# Side-chain swaps in a minibinder against a GNAT family acetyltransferase

The target is a GNAT family N-acetyltransferase from an Alphaproteobacteria bacterium.

Target sequence: MMATLIRRATADDAARIGAIARAAYAKYVSRIGREPAPMVADFAGHIAAEHVVVVKTAGVVDGYMVAWAETDAYFVDNIAVGPARQGRGLGRKLMAHAADEAKRRHLPAIRLYTNAAMTENLSMYAHMEFIETHRVVEKGFARVYMRWTVPAGEK

Starting binder: MGPINLHELTKDKSPKEKIEFFEERIKEAKADAKDSPVAAKMFLRDARIFEEAKERVLKGEDLKGLNLFA

Predicted complex (target, then binder):
């Protein structure tokens, strides 16, 4: 396996991140009836706010995560790995980064949402031990919020 | 982003190539679990899915229904 690096995104990454988001989420457009929020997100703004990390393999950005701390959880707004690079653990490494950040910040959980029409995502996150907390319609999207509790770790 | 279907991911690999692929993924997942104690269970769940996939290949079974996070 080539060396994998996670780093904070810079402005130079914005176009690549946007391309990854469009490629990774395109398959959901017909199911939702509109572009999912990550396909039209303001990545430049999120990068300037220091909300974005990228995962790189051999110098190439292959995935990203948009996340930030909230009062009671580390919130993952969206996460994607380029389709050609999926299946090699990069998404898991990004989620592990979120878990490490939640722990470092003394936050009790990771929070995220997925669209209710993305039923395979609900099953996937449940297998990762995320638990559904509530459902809401916001910004015209049917969203299912889920929470992963940071384990009580060794000191 | 949605789950990765192991059947589709490996459809062009021979049985031997599939076994080698899953063995490497198991090794990586276990190493990642050691490197990230907070998220270790997430990586160990991946390792178990890959182990099941390998067992199915050894038995001549397909990989339909085996999905994991990207």
């Amino acid at each position: 396996m080539m060396a994998t690096l996670i780093r904070r995104a810079t402005a130079d990454d914005a176009a690549r991140i946007g391309a990854i988001a469009r490629a990774a989420y395109a398959k959901y457009v017909s199911r939702i009836g509109r572009e999912p929020a990550p396909m039209v997100a303001d990545f430049a703004g999120h990068i300037a706010a220091e909300h974005v990390v990228v995962v790189k393999t051999a110098g190439v950005v292959d995935g990203y995560m948009v996340a930030w701390a909230e009062t009671d959880a580390y919130f993952v707004d969206n996460i994607a790995v380029g389709p050609a690079r999926q299946g090699r653990g990069l998404g898991r490494k990004l989620m592990a980064h979120a878990a490490d950040e939640a722990k470092r910040r003394h936050l009790p959980a990771i929070r995220l949402y997925t669209n209710a029409a993305m039923t395979e995502n609900l099953s996937m996150y449940a297998h990762m031990e995320f638990i559904e907390t509530h459902r809401v319609v916001e910004k015209g999207f049917a969203r299912v919020y889920m929470r992963w509790t940071v384990p009580a770790g060794e000191k | 982003m949605g789950p990765i279907n192991l059947h589709e991911l490996t459809k062009d690999k021979s049985p031997k190539e599939k076994i080698e692929f899953f063995e490497e993924r198991i090794k990586e997942a276990k190493a990642d679990a050691k490197d990230s104690p907070v998220a270790a269970k997430m990586f160990l769940r991946d390792a178990r899915i890959f182990e099941e996939a390998k067992e199915r290949v050894l038995k001549g079974e397909d990989l339909k229904g085996l999905n994991l996070f990207a």

All structures, and every rise or fall in binding, are computational predictions that no measurement has confirmed.

## Helices 2 and 3 and the chain ends

The first candidate, F21W, R45W, D46W and F50W, scored far below the starting design. The binder's R45 and D46 had formed salt bridges with the target's E129 and R92. W45 instead lay against target M124, H127 and M128, W46 and W50 against R92, and W21 against G87. Bulky rings probably suited this charged surface poorly, though no single swap could be blamed.

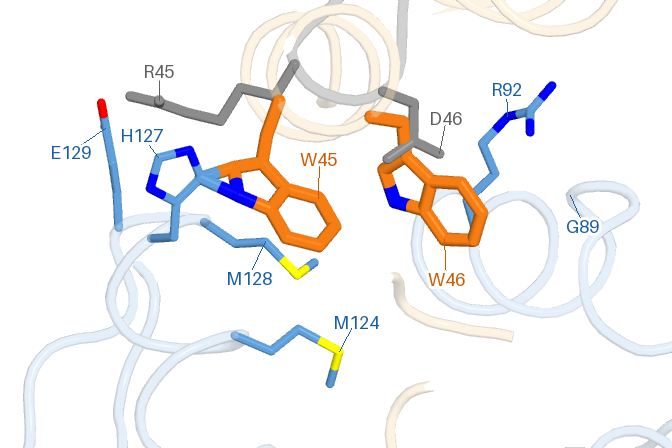
R45W and D46W near target R92, M124, H127, M128 and E129, with old side chains gray, new ones orange and target residues blue. In every panel, a dashed line is a polar contact in that particular model; a bond that most other predictions lack is treated as absent in the text.

M1E, P3L, E24K and D32N together also underperformed the start by a wide margin in silico. The binder's M1 had nestled against target Y25, A80 and V81, P3 against E120 and M124, and D32 had paired with K93; E24 hardly reached the target. The candidate could not be placed reliably, so any penalty for putting a charge in methionine's place or losing the salt bridge remained conjecture.

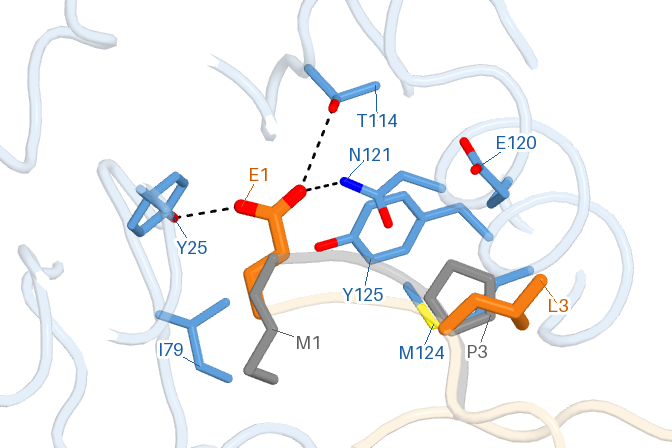
M1E and P3L near target Y25, I79, E120, N121 and M124.

Combining P3A with F69L gave a candidate that scored above the start and became the running best. A3, in the binder's first strand, kept proline's contacts with target E120 and M124 and added backbone hydrogen bonds to K27 and N121. Unlike proline, alanine has a free backbone NH, which may have helped. L69, in the second strand, still met the target's G91, M95, M124, Y125 and M128 but gave up I79 and R92. Either swap could have supplied the gain.

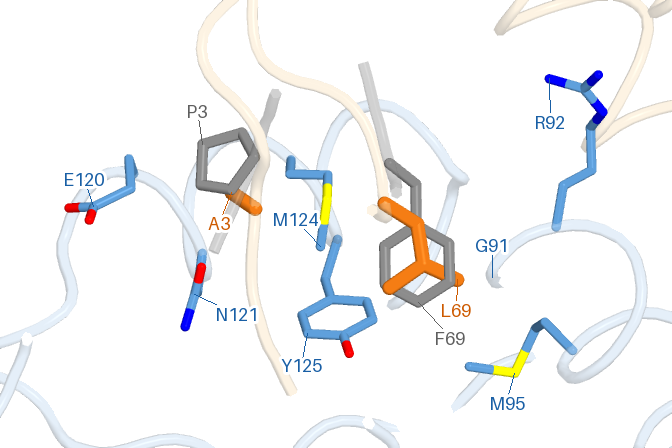
F69L and P3A among target G91, M95, E120, N121, M124 and Y125.

R25K, A29M, F43W and R45I scored below the running best. K25 only grazed target R88, whose like charge had been close to the arginine. M29 reached target R92, and W43 added K93 to phenylalanine's contacts with R92 and A96. I45 lost the salt bridge to target E129, but the binder's K41 formed one instead. These contacts offered no clear explanation for the drop.

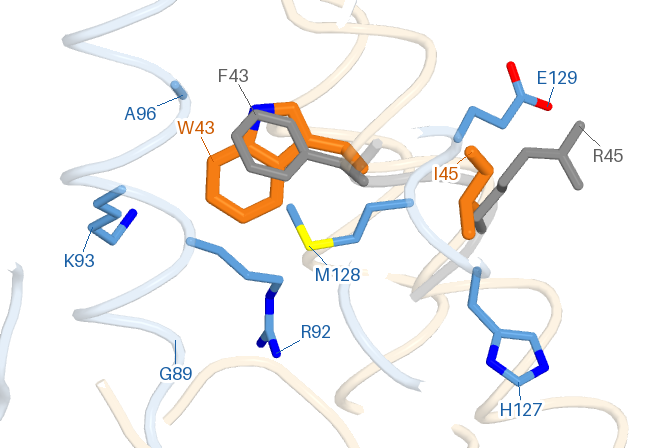
R45I and F43W beside target R92, K93, A96, M128 and E129.

On its own, G2Y underperformed the running best in silico. Glycine in the binder's N-terminal loop had made little contact, whereas tyrosine lay against target A24, Y25, Y28, A80 and Q86 and hydrogen-bonded to Q86 and the V81 backbone. The binder's M1, however, lost its backbone pairing with target I79. The ring may have displaced the terminus at a cost that its new contacts did not repay.

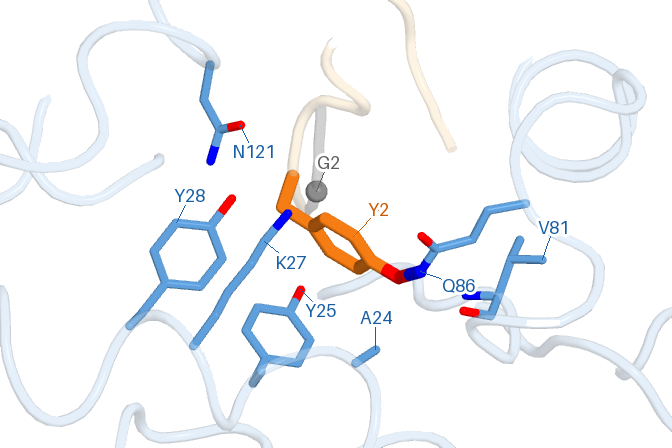
G2Y surrounded by target A24, Y25, Y28, V81 and Q86.

R45M scored about level with the running best and was not kept. Arginine in helix 3 had rested against target M128 and formed a salt bridge with E129, while methionine merely brushed H127. The bridge was apparently dispensable, perhaps because water competes well for exposed charges.

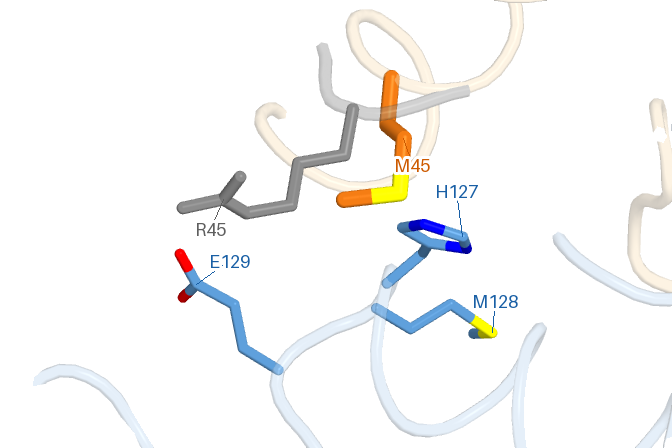
R45M near target H127, M128 and E129.

A large drop came with M1L, A3D, L68G and L69H, which scored far below the running best. L1 touched target I79, M124 and Y125 but lacked methionine's backbone bonds to Y25 and I79. D3 hydrogen-bonded to target S123 in place of K27 and N121, and G68 lost an already faint contact. H69 retained only target M124 from leucine's largely nonpolar patch, and the binder's A70 lost its backbone bond to G87. Both chain ends seemed less well anchored.

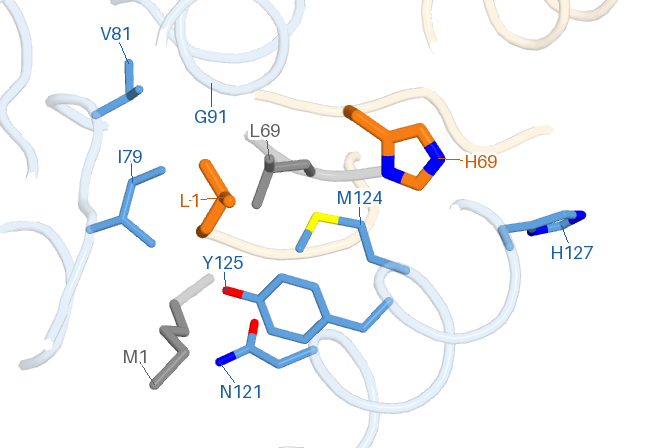
M1L and L69H near target I79, G91, M124 and Y125.

The pair F21M and M42A underperformed the running best in silico. F21 had only skimmed target G87 and R88, and M21 made no lasting contact. In helix 3, M42 had reached into the hydrophobic cluster of target M95, M128, F130 and W148, whereas alanine touched just R92. Emptying that cluster was the likelier cause, although F21M might have affected the binder's own fold.

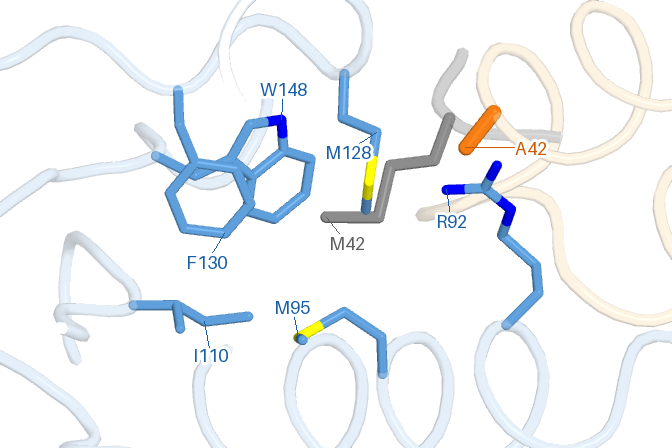
M42A facing target R92, M95, M128, F130 and W148.

The single swap M1G scored above the running best and replaced it. Methionine had touched target I79 and made backbone hydrogen bonds to Y25 and I79; glycine sat only loosely near Y25, Y28, I79 and A80. The contacts did not explain this gain, though a smaller, more flexible terminus may have been easier to accommodate.

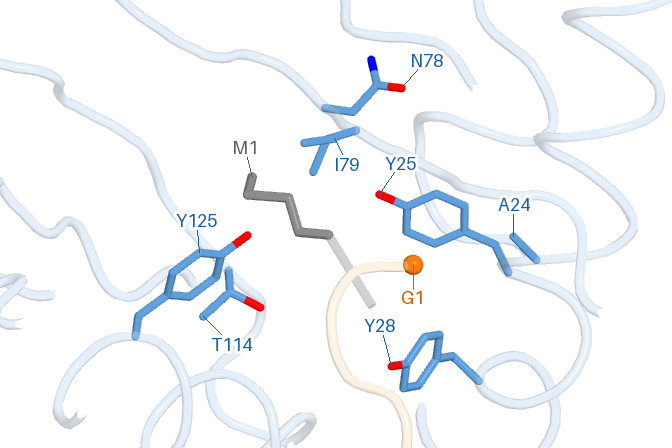
M1G near target Y25, Y28 and I79.

## The loop before helix 3 and the flanking contacts

With A39L and K41R, the candidate scored far below the running best. L39 extended alanine's contact with target A96 to A99 and W148, and R41 made a salt bridge with E129, which lysine had scarcely reached. Meanwhile the binder's V38 lost target A99. The larger residue at 39 may have wedged the loop out of position, but the pair was never separated.

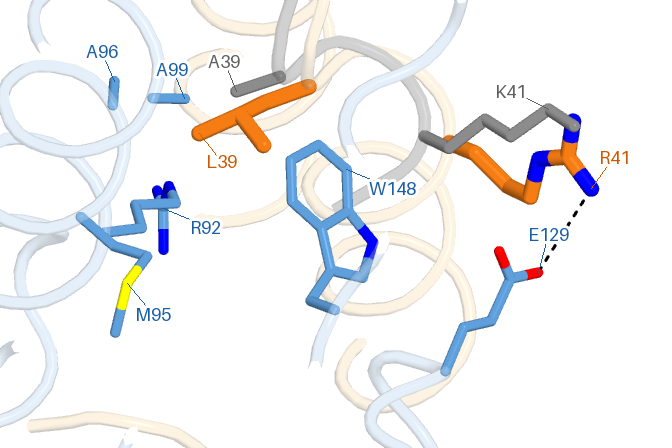
A39L and K41R near target A96, A99, E129 and W148.

A3K, F21Y, E28D and A29R underperformed heavily in silico. A3 had fitted against target E120, N121 and M124 with a backbone bond to K27, E28 had touched the target's M1, and F21 and A29 had lain lightly near R88 and R92, respectively. No dependable binding arrangement emerged for this candidate. New positive charges near target K27 and R92 were plausible but untested causes.

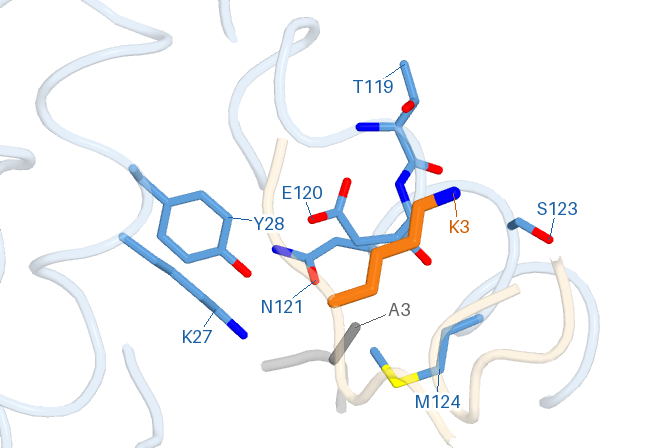
A3K, laid onto the earlier design's pose, near target K27, E120, N121 and M124.

V38L with A70D scored below the running best. L38 kept valine's contacts with target A99 and K103 and added P151. At the binder's C-terminus, D70 expanded on alanine's contacts with target Q86 and G87, touching V81 and making backbone hydrogen bonds to G89, L90 and G91. The extra contacts left the loss unexplained, although shedding water from an aspartate can be costly.

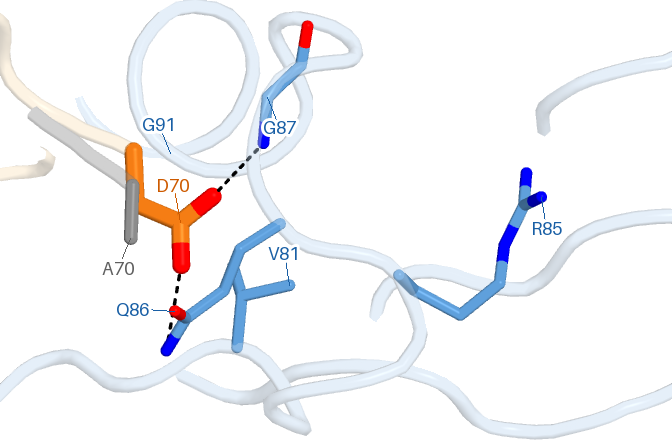
A70D beside target V81, Q86, G87 and G91.

The next candidate, R25Q and M42N, also underperformed the running best in silico. Q25 rested against target R88 without arginine's charge repulsion. N42, however, all but lost methionine's contacts with target M95, M128 and W148, and the binder's D32 lost its salt bridge to R92. As with alanine, a shorter residue at 42 probably left the hydrophobic cluster unfilled.

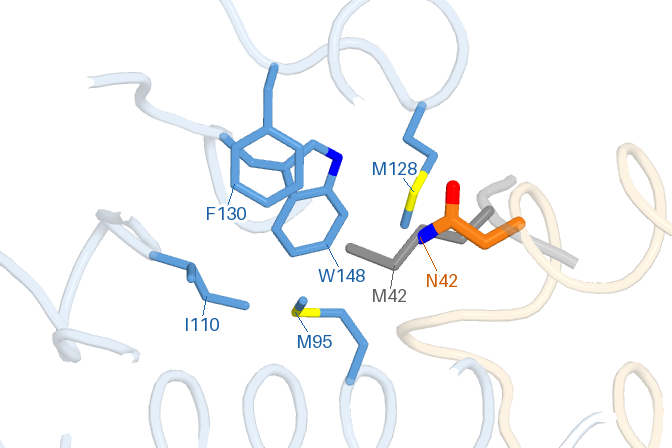
M42N facing target M95, M128, F130 and W148.

A3R, K41L, F43D and D46Q scored far below the running best. They replaced the small residue against target E120, N121 and M124, a lysine loosely near E129, the ring against R92 and A96, and the acid paired with R92. The binder's position on the target became uncertain, so new contacts could not be assigned. Losing both interactions with target R92 may have contributed.

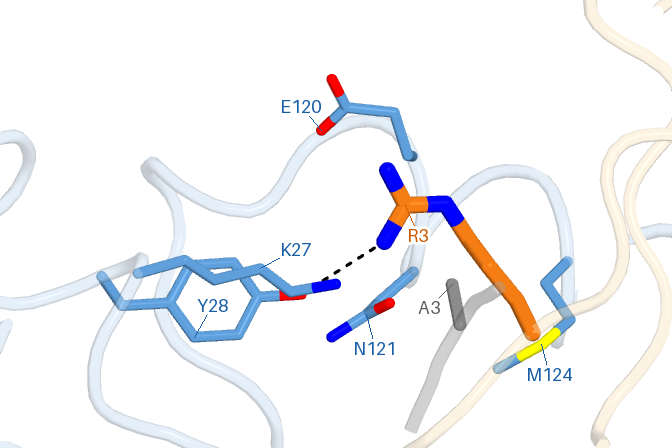
A3R near target K27, E120, N121 and M124.

## The N-terminal segment and the helical face

Together, G2L, R25Q, V38L and L68V outperformed the running best in silico and were carried forward. Where glycine had made little contact, L2 settled against target I79, A80 and G91 and formed a backbone hydrogen bond to N121. Q25 removed the like charge near target R88, L38 added E154 to its contacts with A99 and K103, and V68 remained as marginal as leucine. The binder's A3 lost its bond to target K27, and A39 lost A96. R25Q and V38L had each appeared in a lower-scoring pair, which suggested that their partners or context mattered.

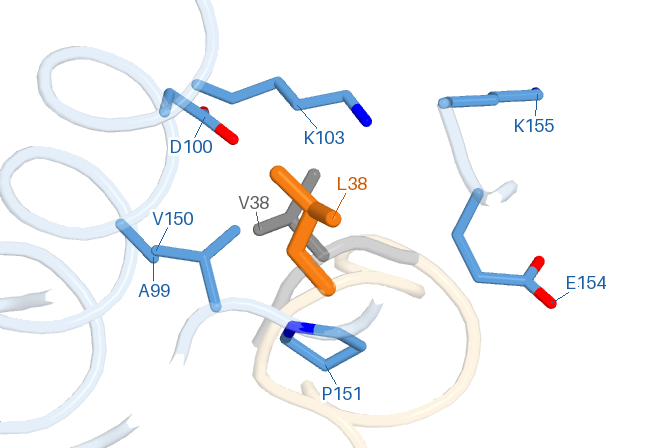
V38L near target A99, K103, P151 and E154.

Restoring two starting residues, A3P and L38V, scored below the running best. P3 kept the contacts with target E120, N121 and M124 but lost the backbone bond to N121, and V38 no longer reached E154. The binder's G1 also lacked a backbone pairing with target I79 that the running best had. This supported alanine at 3 and leucine at 38 without distinguishing their effects.

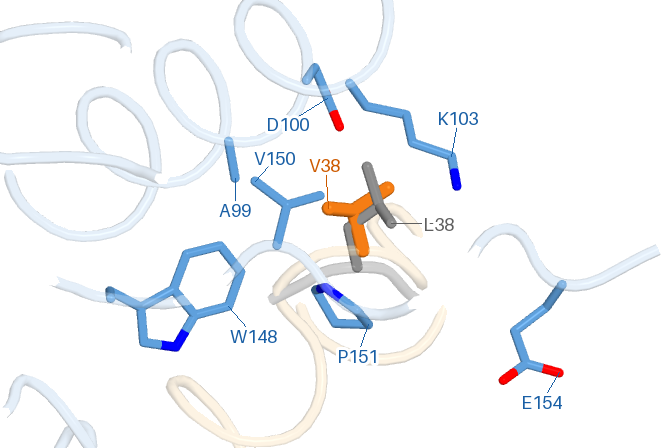
L38V near target A99, K103 and E154.

R45K with F50Q scored above the running best and took its place. K45 preserved arginine's contacts with target H127, M128 and E129, including the salt bridge, but not its hydrogen bond to the H127 backbone. F50 had only grazed target G87 and R92, and Q50 stayed clear of the target. Elsewhere, the binder's L2 gained a backbone bond to target Y125, F21 met G87, and Q25 hydrogen-bonded to the G87 backbone. The gain may therefore have come indirectly, through a reseating of the binder.

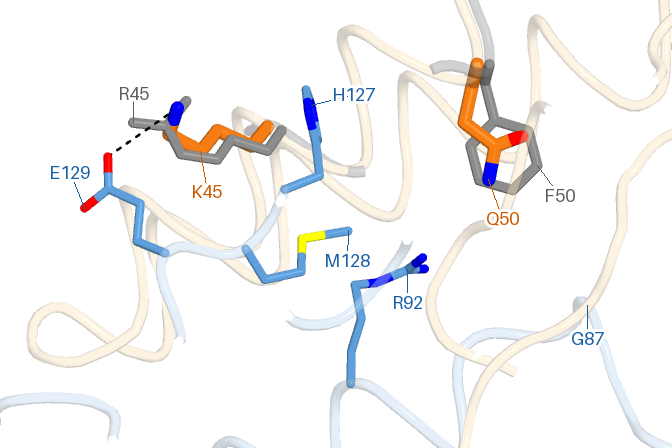
R45K and F50Q near target G87, R92, H127, M128 and E129.

## The whole interface

That candidate was the overall best, scoring far above the start with a confidently predicted interface. It carried M1G, G2L, P3A, R25Q, V38L, R45K, F50Q, L68V and F69L.

Final binder: GLAINLHELTKDKSPKEKIEFFEEQIKEAKADAKDSPLAAKMFLKDARIQEEAKERVLKGEDLKGLNVLA

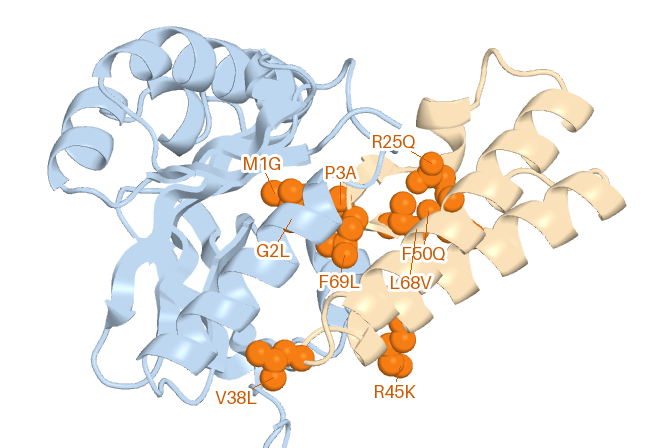
The final complex, with the target pale blue, the binder pale orange and side chains that differ from the start as orange spheres.

The predictions favored a binder anchored at both chain ends. At the N-terminus, they preferred glycine at 1, leucine at 2 against target I79 and A80, and alanine at 3, with backbone bonds to target Y25, I79, N121 and Y125. At the C-terminus, they favored L69 against target M124 and A70 bonded to the G87 backbone.

Along the helices, they favored a long hydrophobic residue at 42 for target M95, M128 and W148, with L38 against A99 and K103 and F43 against R92 and A96. Acids at 32 and 46 complemented target R92, while neutral Q25 avoided repelling R88. Lysines at 41 and 45 paired with target E129, though the bridge from 45 appeared optional.

The predictions argued against tyrosine at 2 and, less directly, against proline or larger residues at 3, short residues at 42, enlarging A39, histidine at 69, aspartate at 70 and multiple tryptophans on the helical face. Only G2Y among these was tested alone. Added contacts repeatedly accompanied weaker predicted binding, so the predictions favored side chains that fitted without disturbing their neighbors.